# Substitutions in a minibinder against a Phyllobacteriaceae thioesterase-superfamily protein

The target is a thioesterase-superfamily protein from Phyllobacteriaceae, or possibly one domain of it. Its site combines an exposed strand edge with neighbouring helices and loops.

Target sequence: MIPDQAIRTEIVPRVSETDGAGHINNVTSAIWFEAGRREIFRAITPELSFDRWAVALISMEIRYKRQIYLASEVSVLTWIRAIGRTSFQVNEVIIQNGSVCSVGRCTYVHIDYAADKPAPIPQDVRYRLERLLADTPDFDGEFIR

Starting 63-residue binder: MFENLSNEELKEKFEEMAKQIFDAIMESEDVPYADSLTFTAYMPNKNGEEVPFTATVSRKNRR

Predicted complex (target, then binder):
């Protein structure tokens, strides 16, 4: 029960990402989640070419459910779970062959670069994040415990 | 995956994985820096039970 707002990123696993038994290394799941977040940041700032980013990653959670295999493509699905005053949360899922393999959640904080401290999310950024916002309480309970 | 590991091996695997993930994030010059990053993983043991581990790492040198 992934929301229609979710951004889909297709990934082809590579041999160098395996653990020698044909399973994708679990560190790779975090890297793939990060790849899916690139599209959230593209939505927030279409150029991706700021002199500096105004957000910082402060937490990550990953729930490993099923092994991921080299032979099949994976989909990373990424959406906004919640938007606070200075922060937002991202929900993320890796699916292979119709099965949920890993579930993730992370938190970003908007940082005032000059003051080096949290600052309110700019209204135009909030507006764009809201397009990706989805309330998925049953889905969250199913994937993040 | 983790399902054939003892709890001690699972903890060691988690600690190495967390270090590798943090090192990958810290190596990017274009990513905003934070003072610390908290990483939690729920890793299945051989019985399919999800065992939680948490680590916090600091990025003091690159502000």
């Amino acid at each position: 029960m992934i929301p229609d707002q979710a951004i889909r990123t297709e990934i082809v696993p590579r041999v160098s990402e395996t653990d020698g038994a044909g399973h994708i290394n679990n560190v790779t799941s975090a890297i793939w989640f990060e790849a899916g977040r690139r599209e959230i940041f593209r939505a927030i700032t279409p150029e991706l070419s700021f002199d500096r980013w105004a957000v910082a990653l402060i937490s990550m959670e990953i729930r490993y459910k099923r092994q991921i295999y080299l032979a099949s493509e994976v989909s990373v699905l990424t959406w906004i779970r919640a938007i606070g005053r200075t922060s937002f949360q991202v929900n993320e899922v890796i699916i292979q062959n119709g099965s949920v393999c890993s579930v993730g959640r992370c938190t970003y904080v908007h940082i005032d670069y000059a003051a080096d401290k949290p600052a309110p999310i700019p209204q135009d950024v909030r507006y764009r994040l809201e397009r990706l916002l989805a309330d998925t309480p049953d889905f969250d309970g199913e994937f993040i415990r | 995956m983790f399902e054939n590991l003892s709890n001690e091996e699972l903890k060691e695997k988690f600690e190495e994985m967390a270090k590798q993930i943090f090192d990958a994030i810290m190596e990017s010059e274009d990513v905003p820096y934070a003072d610390s990053l908290t990483f939690t993983a729920y890793m299945p043991n051989k019985n399919g039970e999800e065992v939680p581990f948490t680590a916090t790492v600091s990025r003091k040198n690159r502000r």

All structures are computed, and each change in binding reflects a prediction about the interface rather than a measurement. Residues belong to the binder unless labelled as the target's.

Initially, T38, T40 and Y42 in the binder's first strand form backbone hydrogen bonds along target I58, M60, I62 and Y64. L37 and F39 add nonpolar packing, while the first helix rests on target N26, V27 and A30. Each mutant is made from the best design so far, called the parent.

## Mutant 1

Next to the parent, the L37W/F39T mutant is predicted to bind far worse. In the parent, L37 lies against target L57, I58 and S59, and F39 against target M60 and I62. The mutant cannot be placed reliably; crowding by tryptophan and lost aromatic packing are possible causes.

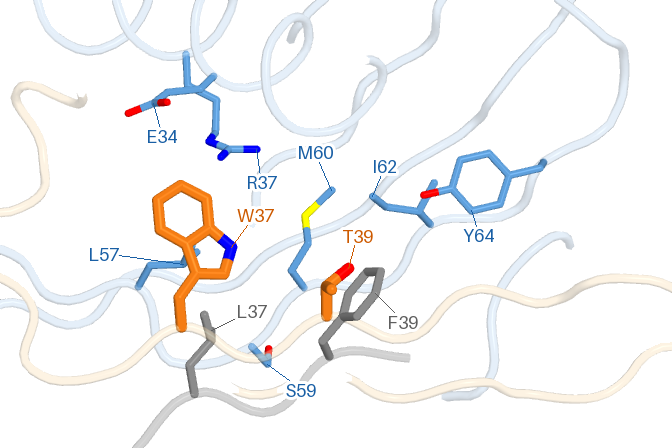
L37W and F39T near target L57, M60 and I62, with old side chains gray, new ones orange and target residues blue. In every panel, a dashed line is a polar contact in that particular model; the text follows the consensus of the predictions, so the two can differ.

## Mutant 2

Relative to the parent, K19E/P32A/P44K/P52S makes the predicted interaction much weaker. Strand position 44 loses target Y64, and second-helix position 32 loses its light touch on target A54 to A56. Positions 19 and 52 remain outside the interface. Lost packing may contribute, as may the flexibility that comes with removing prolines.

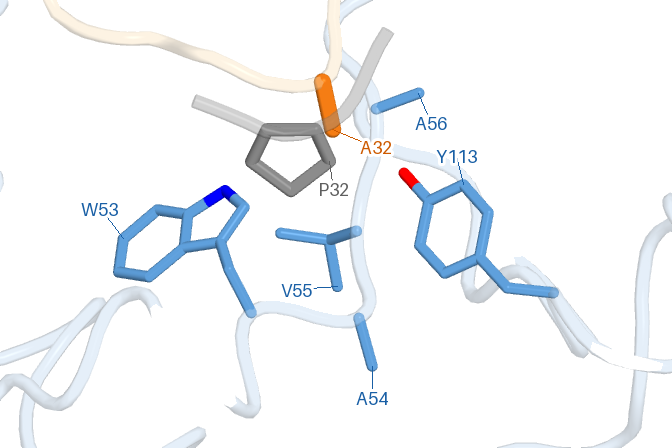
P32A beside target A54, V55 and A56.

## Mutant 3

The P32I/T40Y mutant is predicted to bind less tightly than the parent. I32 reaches target Y108, and Y40 keeps its backbone bonds while adding target R145. However, I21 loses target M60 and F39 loses target I62, which may outweigh those gains.

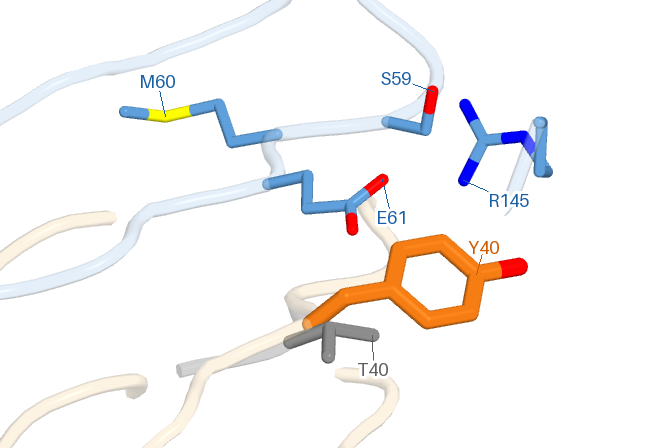
T40Y beside target M60, E61 and R145.

## Mutant 4

Next to the parent, L37Y/F39M/A41V/R59Q is expected to bind far worse. It replaces the nonpolar pair at 37 and 39, enlarges A41 near target I62 and Y64, and alters a loop residue with no steady contact. No reliable placement emerges, so disrupted strand packing is only an inference.

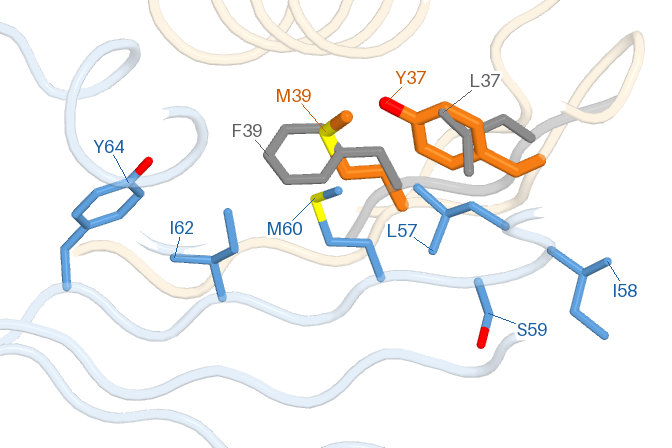
L37Y and F39M near target L57, M60 and I62.

## Mutant 5

Relative to the parent, P32F/Y33F leaves predicted binding about the same. Both second-helix positions previously grazed target A56. Now F32 forms a backbone hydrogen bond with target L57, F33 rests against that residue, and D30 pairs with target R38. The contacts do not explain the lack of gain, and the parent stays.

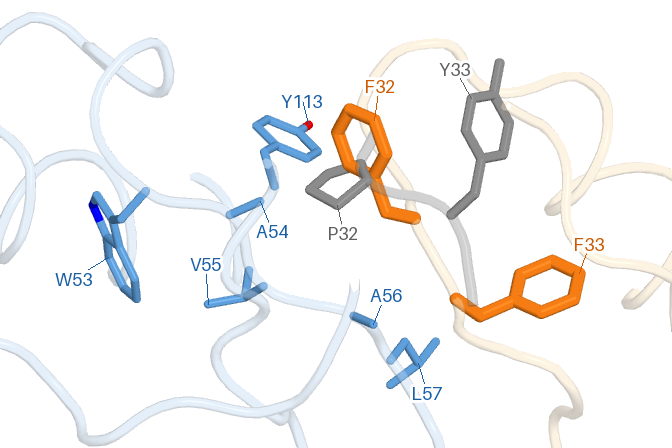
P32F and Y33F beside target W53 to L57.

## Mutant 6

The F2E/Q20W mutant is modelled as binding less tightly than the parent. Position 2 trades target N26 and Y64 for target H23, and neighbouring M1 loses its packing. Helix position 20 still meets target V27. Charged glutamate may suit the surface around target Y64 less well than an aromatic ring.

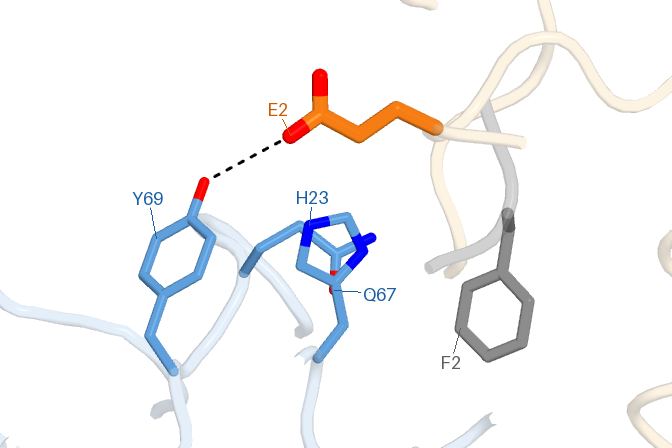
F2E near target H23, Q67 and Y69, with the parent overlaid on the mutant's pose.

## Mutant 7

Next to the parent, V31P/S36A/T40Q/M43K is predicted to bind far worse. Proline enters the second helix, and the other substitutions alter the pairing strand, including T40 beside target E61. Helix distortion is plausible, but the complex is too uncertain to show new contacts.

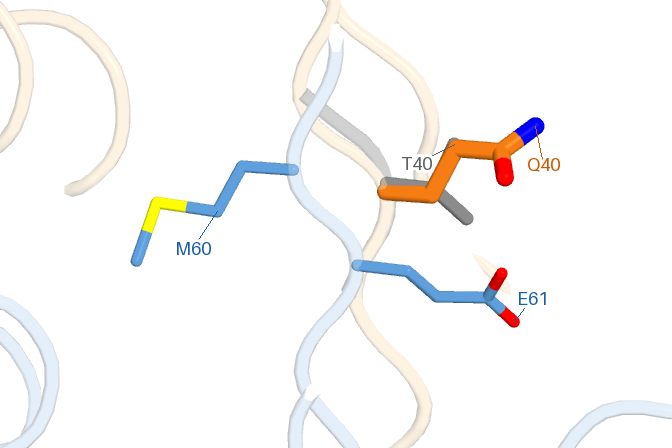
T40Q beside target M60 and E61.

## Mutant 8

Relative to the parent, M1G/D30S/P32K/D35K makes the predicted interaction stronger. Where D30 had no steady contact, S30 hydrogen-bonds to target E34 and, backbone to backbone, to target L57. Adjacent E29 gains target F50 and W53. G1 gives up the methionine's packing, and neither lysine makes a lasting contact. Better seating of the second helix may explain the gain, though no substitution is isolated. This mutant becomes the parent.

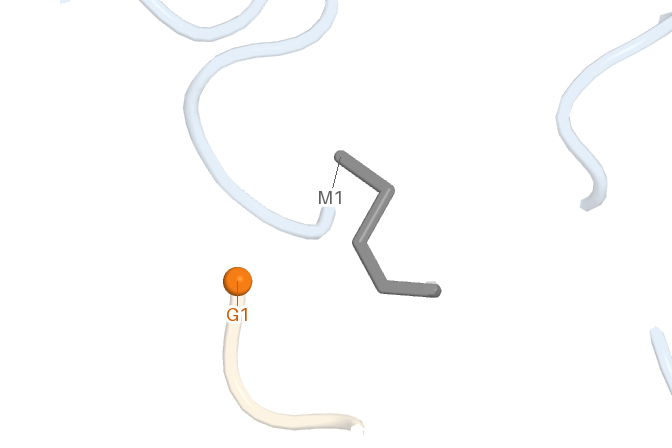
M1G with the parent overlaid on the mutant's pose and no target residue near enough to draw.

## Mutant 9

The E3K/I25K/A34M/T40S mutant is expected to bind less tightly than the parent. In the first helix, K25 forms a salt bridge with target E34, while S40 preserves the threonine's contacts. But I21 loses target M60, and E29 loses target F50 and W53. The new charge pair apparently fails to compensate.

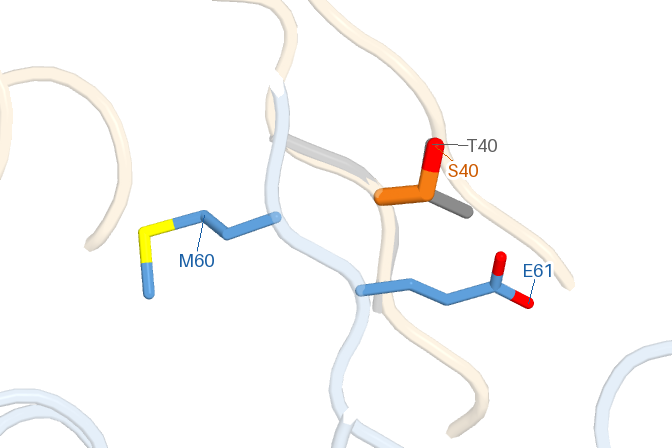
T40S beside target M60 and E61.

## Mutant 10

Next to the parent, M17T/Q20F/L37V/T38V is predicted to bind worse. Both valines retain the strand contacts, and F20 spreads onto target A30 and I31. The shorter T17 loses target N26 and Y64, while E29 lets go of target F50 and W53, suggesting that the cost lies in the helices.

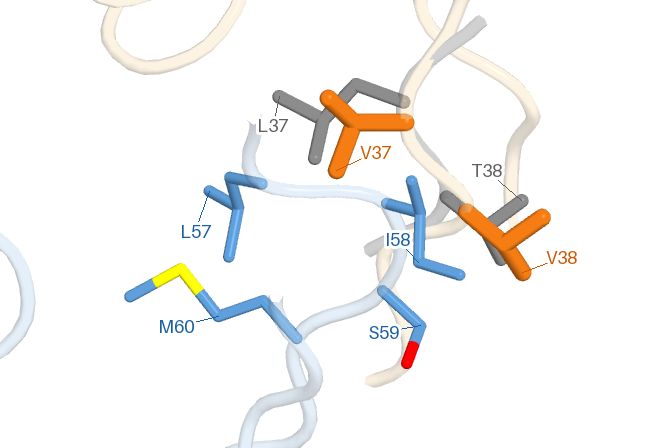
L37V and T38V along target L57 to M60.

## Mutant 11

Relative to the parent, A34L/P44Y weakens the computed interaction. Loop residue L34 sits more firmly on target L57 and I58, but Y44 only grazes target Y64, where proline packed. S30 also loses its hydrogen bonds, so the added bulk may displace the second helix.

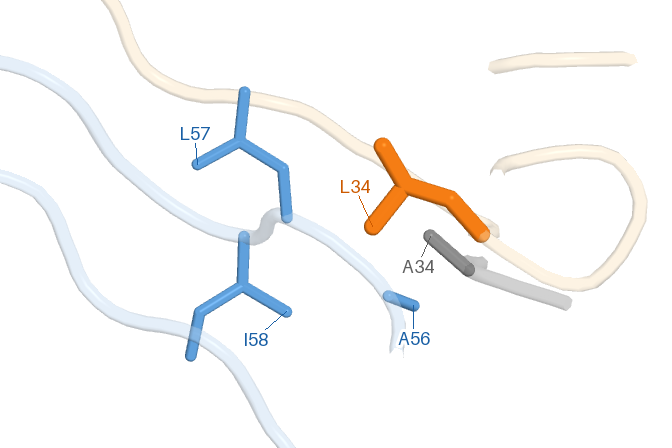
A34L beside target A56, L57 and I58.

## Mutant 12

The I21V/Y33M/L37I/A41K mutant is predicted to bind much less tightly than the parent. The binder shifts: position 33 moves from target I111 and Y113 to target A56, and position 37 from target L57, I58 and S59 to target M60. E29 approaches target E34, where like charges may repel.

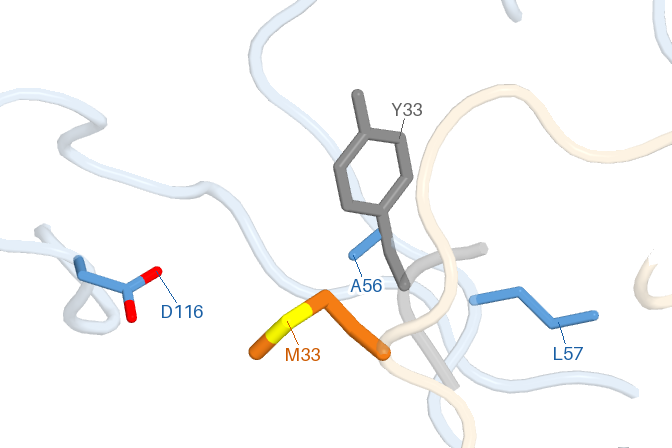
Y33M near target A56, L57 and D116, with the parent overlaid on the mutant's pose.

## Mutant 13

Next to the parent, I25P/A34V is expected to bind far worse. V34 settles against target A56 and I58, but the binder moves, and positions 21 and 25 both lose target M60. Proline lacks a backbone hydrogen-bond donor and probably disturbs the first helix.

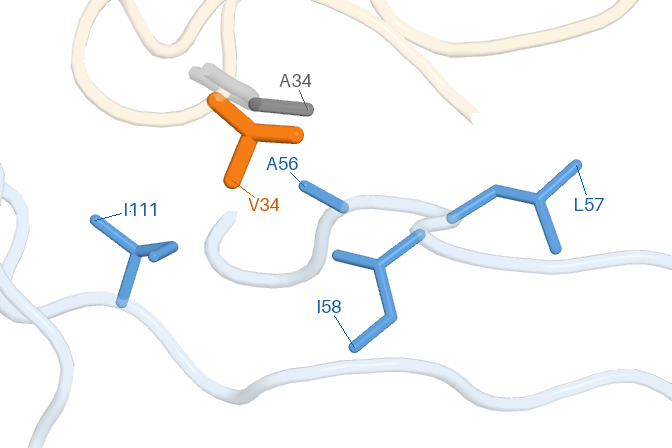
A34V near target A56, L57, I58 and I111.

## Mutant 14

Relative to the parent, L37E/T38V/F39Y/M43K makes the modelled interaction much weaker. All lie in the pairing strand, and no dependable complex results. A charge at 37 and a hydroxyl at 39 probably suit the nonpolar target L57, M60 and I62 poorly.

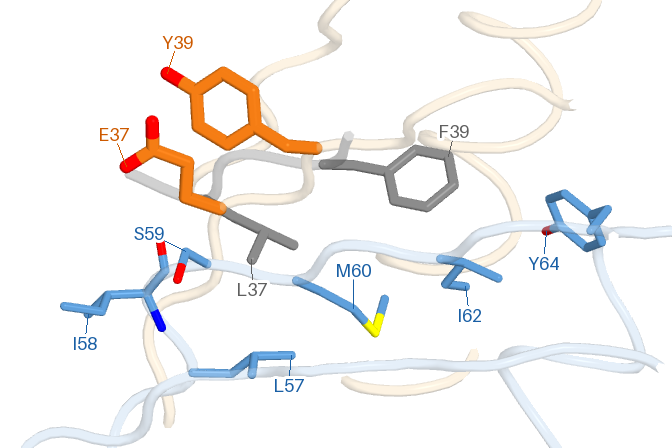
L37E and F39Y near target L57, M60 and I62.

## Mutant 15

The S30D/Y33L mutant is predicted to bind more tightly than the parent. Y33 lay against target I111 and Y113; L33 keeps the latter and covers target W53 to A56. D30 retains the backbone bond to target L57, nestles against target W53 and hydrogen-bonds to target Y108. R59 also gains a salt bridge with target D116. This fit appears to outweigh repulsion between D30 and target E34. The mutant becomes the parent.

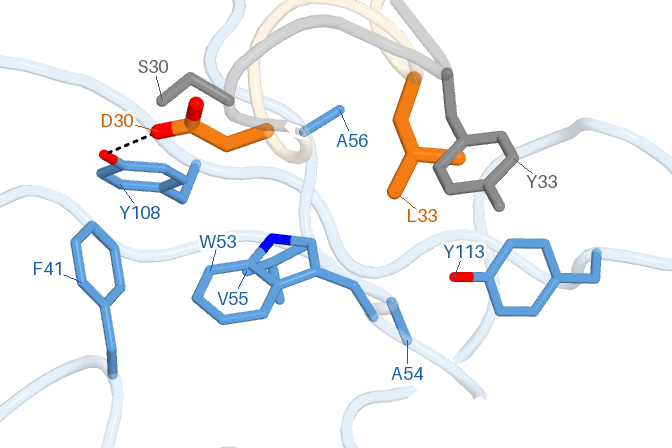
S30D and Y33L among target W53, A56, Y108 and Y113.

## Mutant 16

Next to the parent, D30S/S36E is predicted to bind worse. S30 keeps target W53 but loses the bonds to target L57 and Y108, while strand position 36 still only skims the target. This suggests that aspartate is preferable alongside L33, although S36E may share the cost.

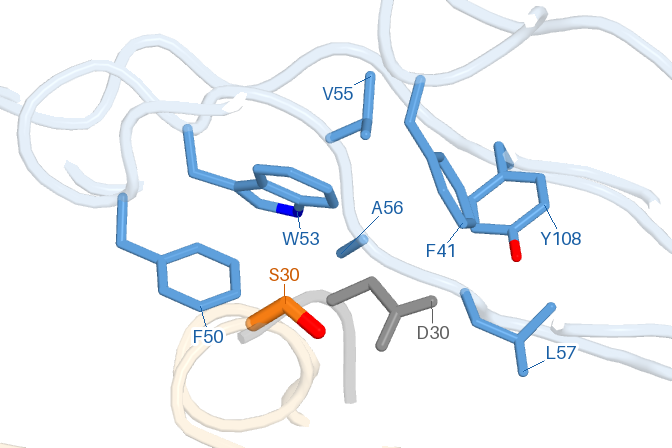
D30S near target W53, L57 and Y108.

## Mutant 17

Relative to the parent, D30W/T40D greatly weakens the predicted interaction. W30 meets target F50 in place of the aspartate's partners, and E29 and L33 lose target W53. D40 keeps its backbone bonds but brings negative charge beside target E61. Both crowding and repulsion may contribute.

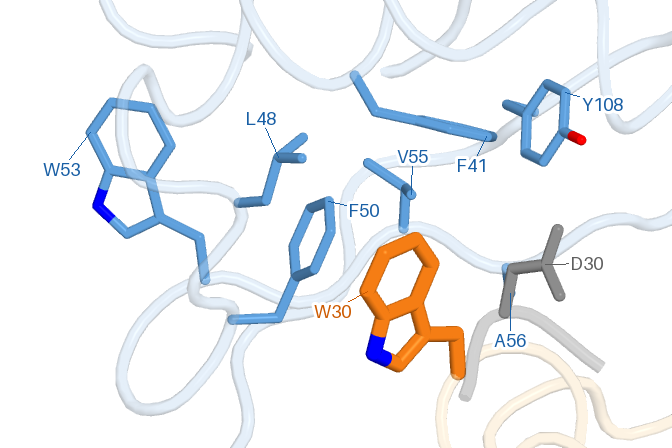
D30W near target F50, W53 and Y108.

## Final design and interface preferences

The best design is mutant 15, with a confidently modelled interface and far better predicted binding than the start. It carries M1G, P32K, Y33L and D35K, with position 30 back to aspartate.

Final sequence: GFENLSNEELKEKFEEMAKQIFDAIMESEDVKLAKSLTFTAYMPNKNGEEVPFTATVSRKNRR

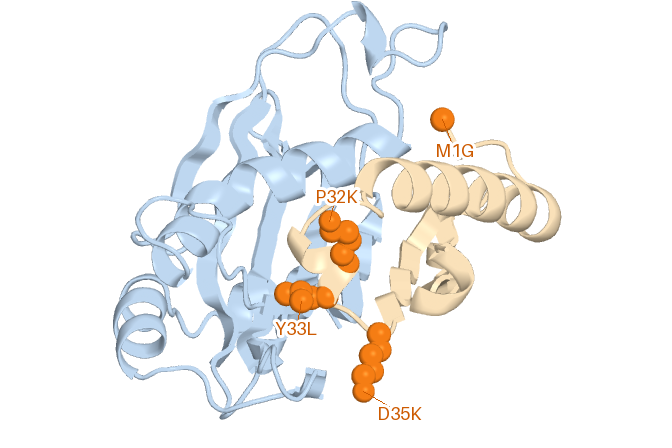
The final complex, with the target pale blue, the binder pale orange and side chains that differ from the start as orange spheres.

The predictions favor a strand that pairs with target I58 to Y64 through the backbone of binder positions 38, 40 and 42, supported by a medium-sized aliphatic residue at 37, phenylalanine at 39 and proline at 44. Nonpolar F2, M17 and I21 cover the surface around target N26, V27 and Y64. In the second helix, they favor E29 against target F50 and W53, a compact hydrogen-bonding aspartate at 30, and leucine at 33. E50 complements the charges of target R63 and K65, and R59 that of target D116.

They disfavor mutants with bulky or charged residues at 37, replacements for F39, new helix prolines, or tryptophan at 30 combined with an acid at 40. Because every mutant combines substitutions, these preferences for individual positions remain inferences.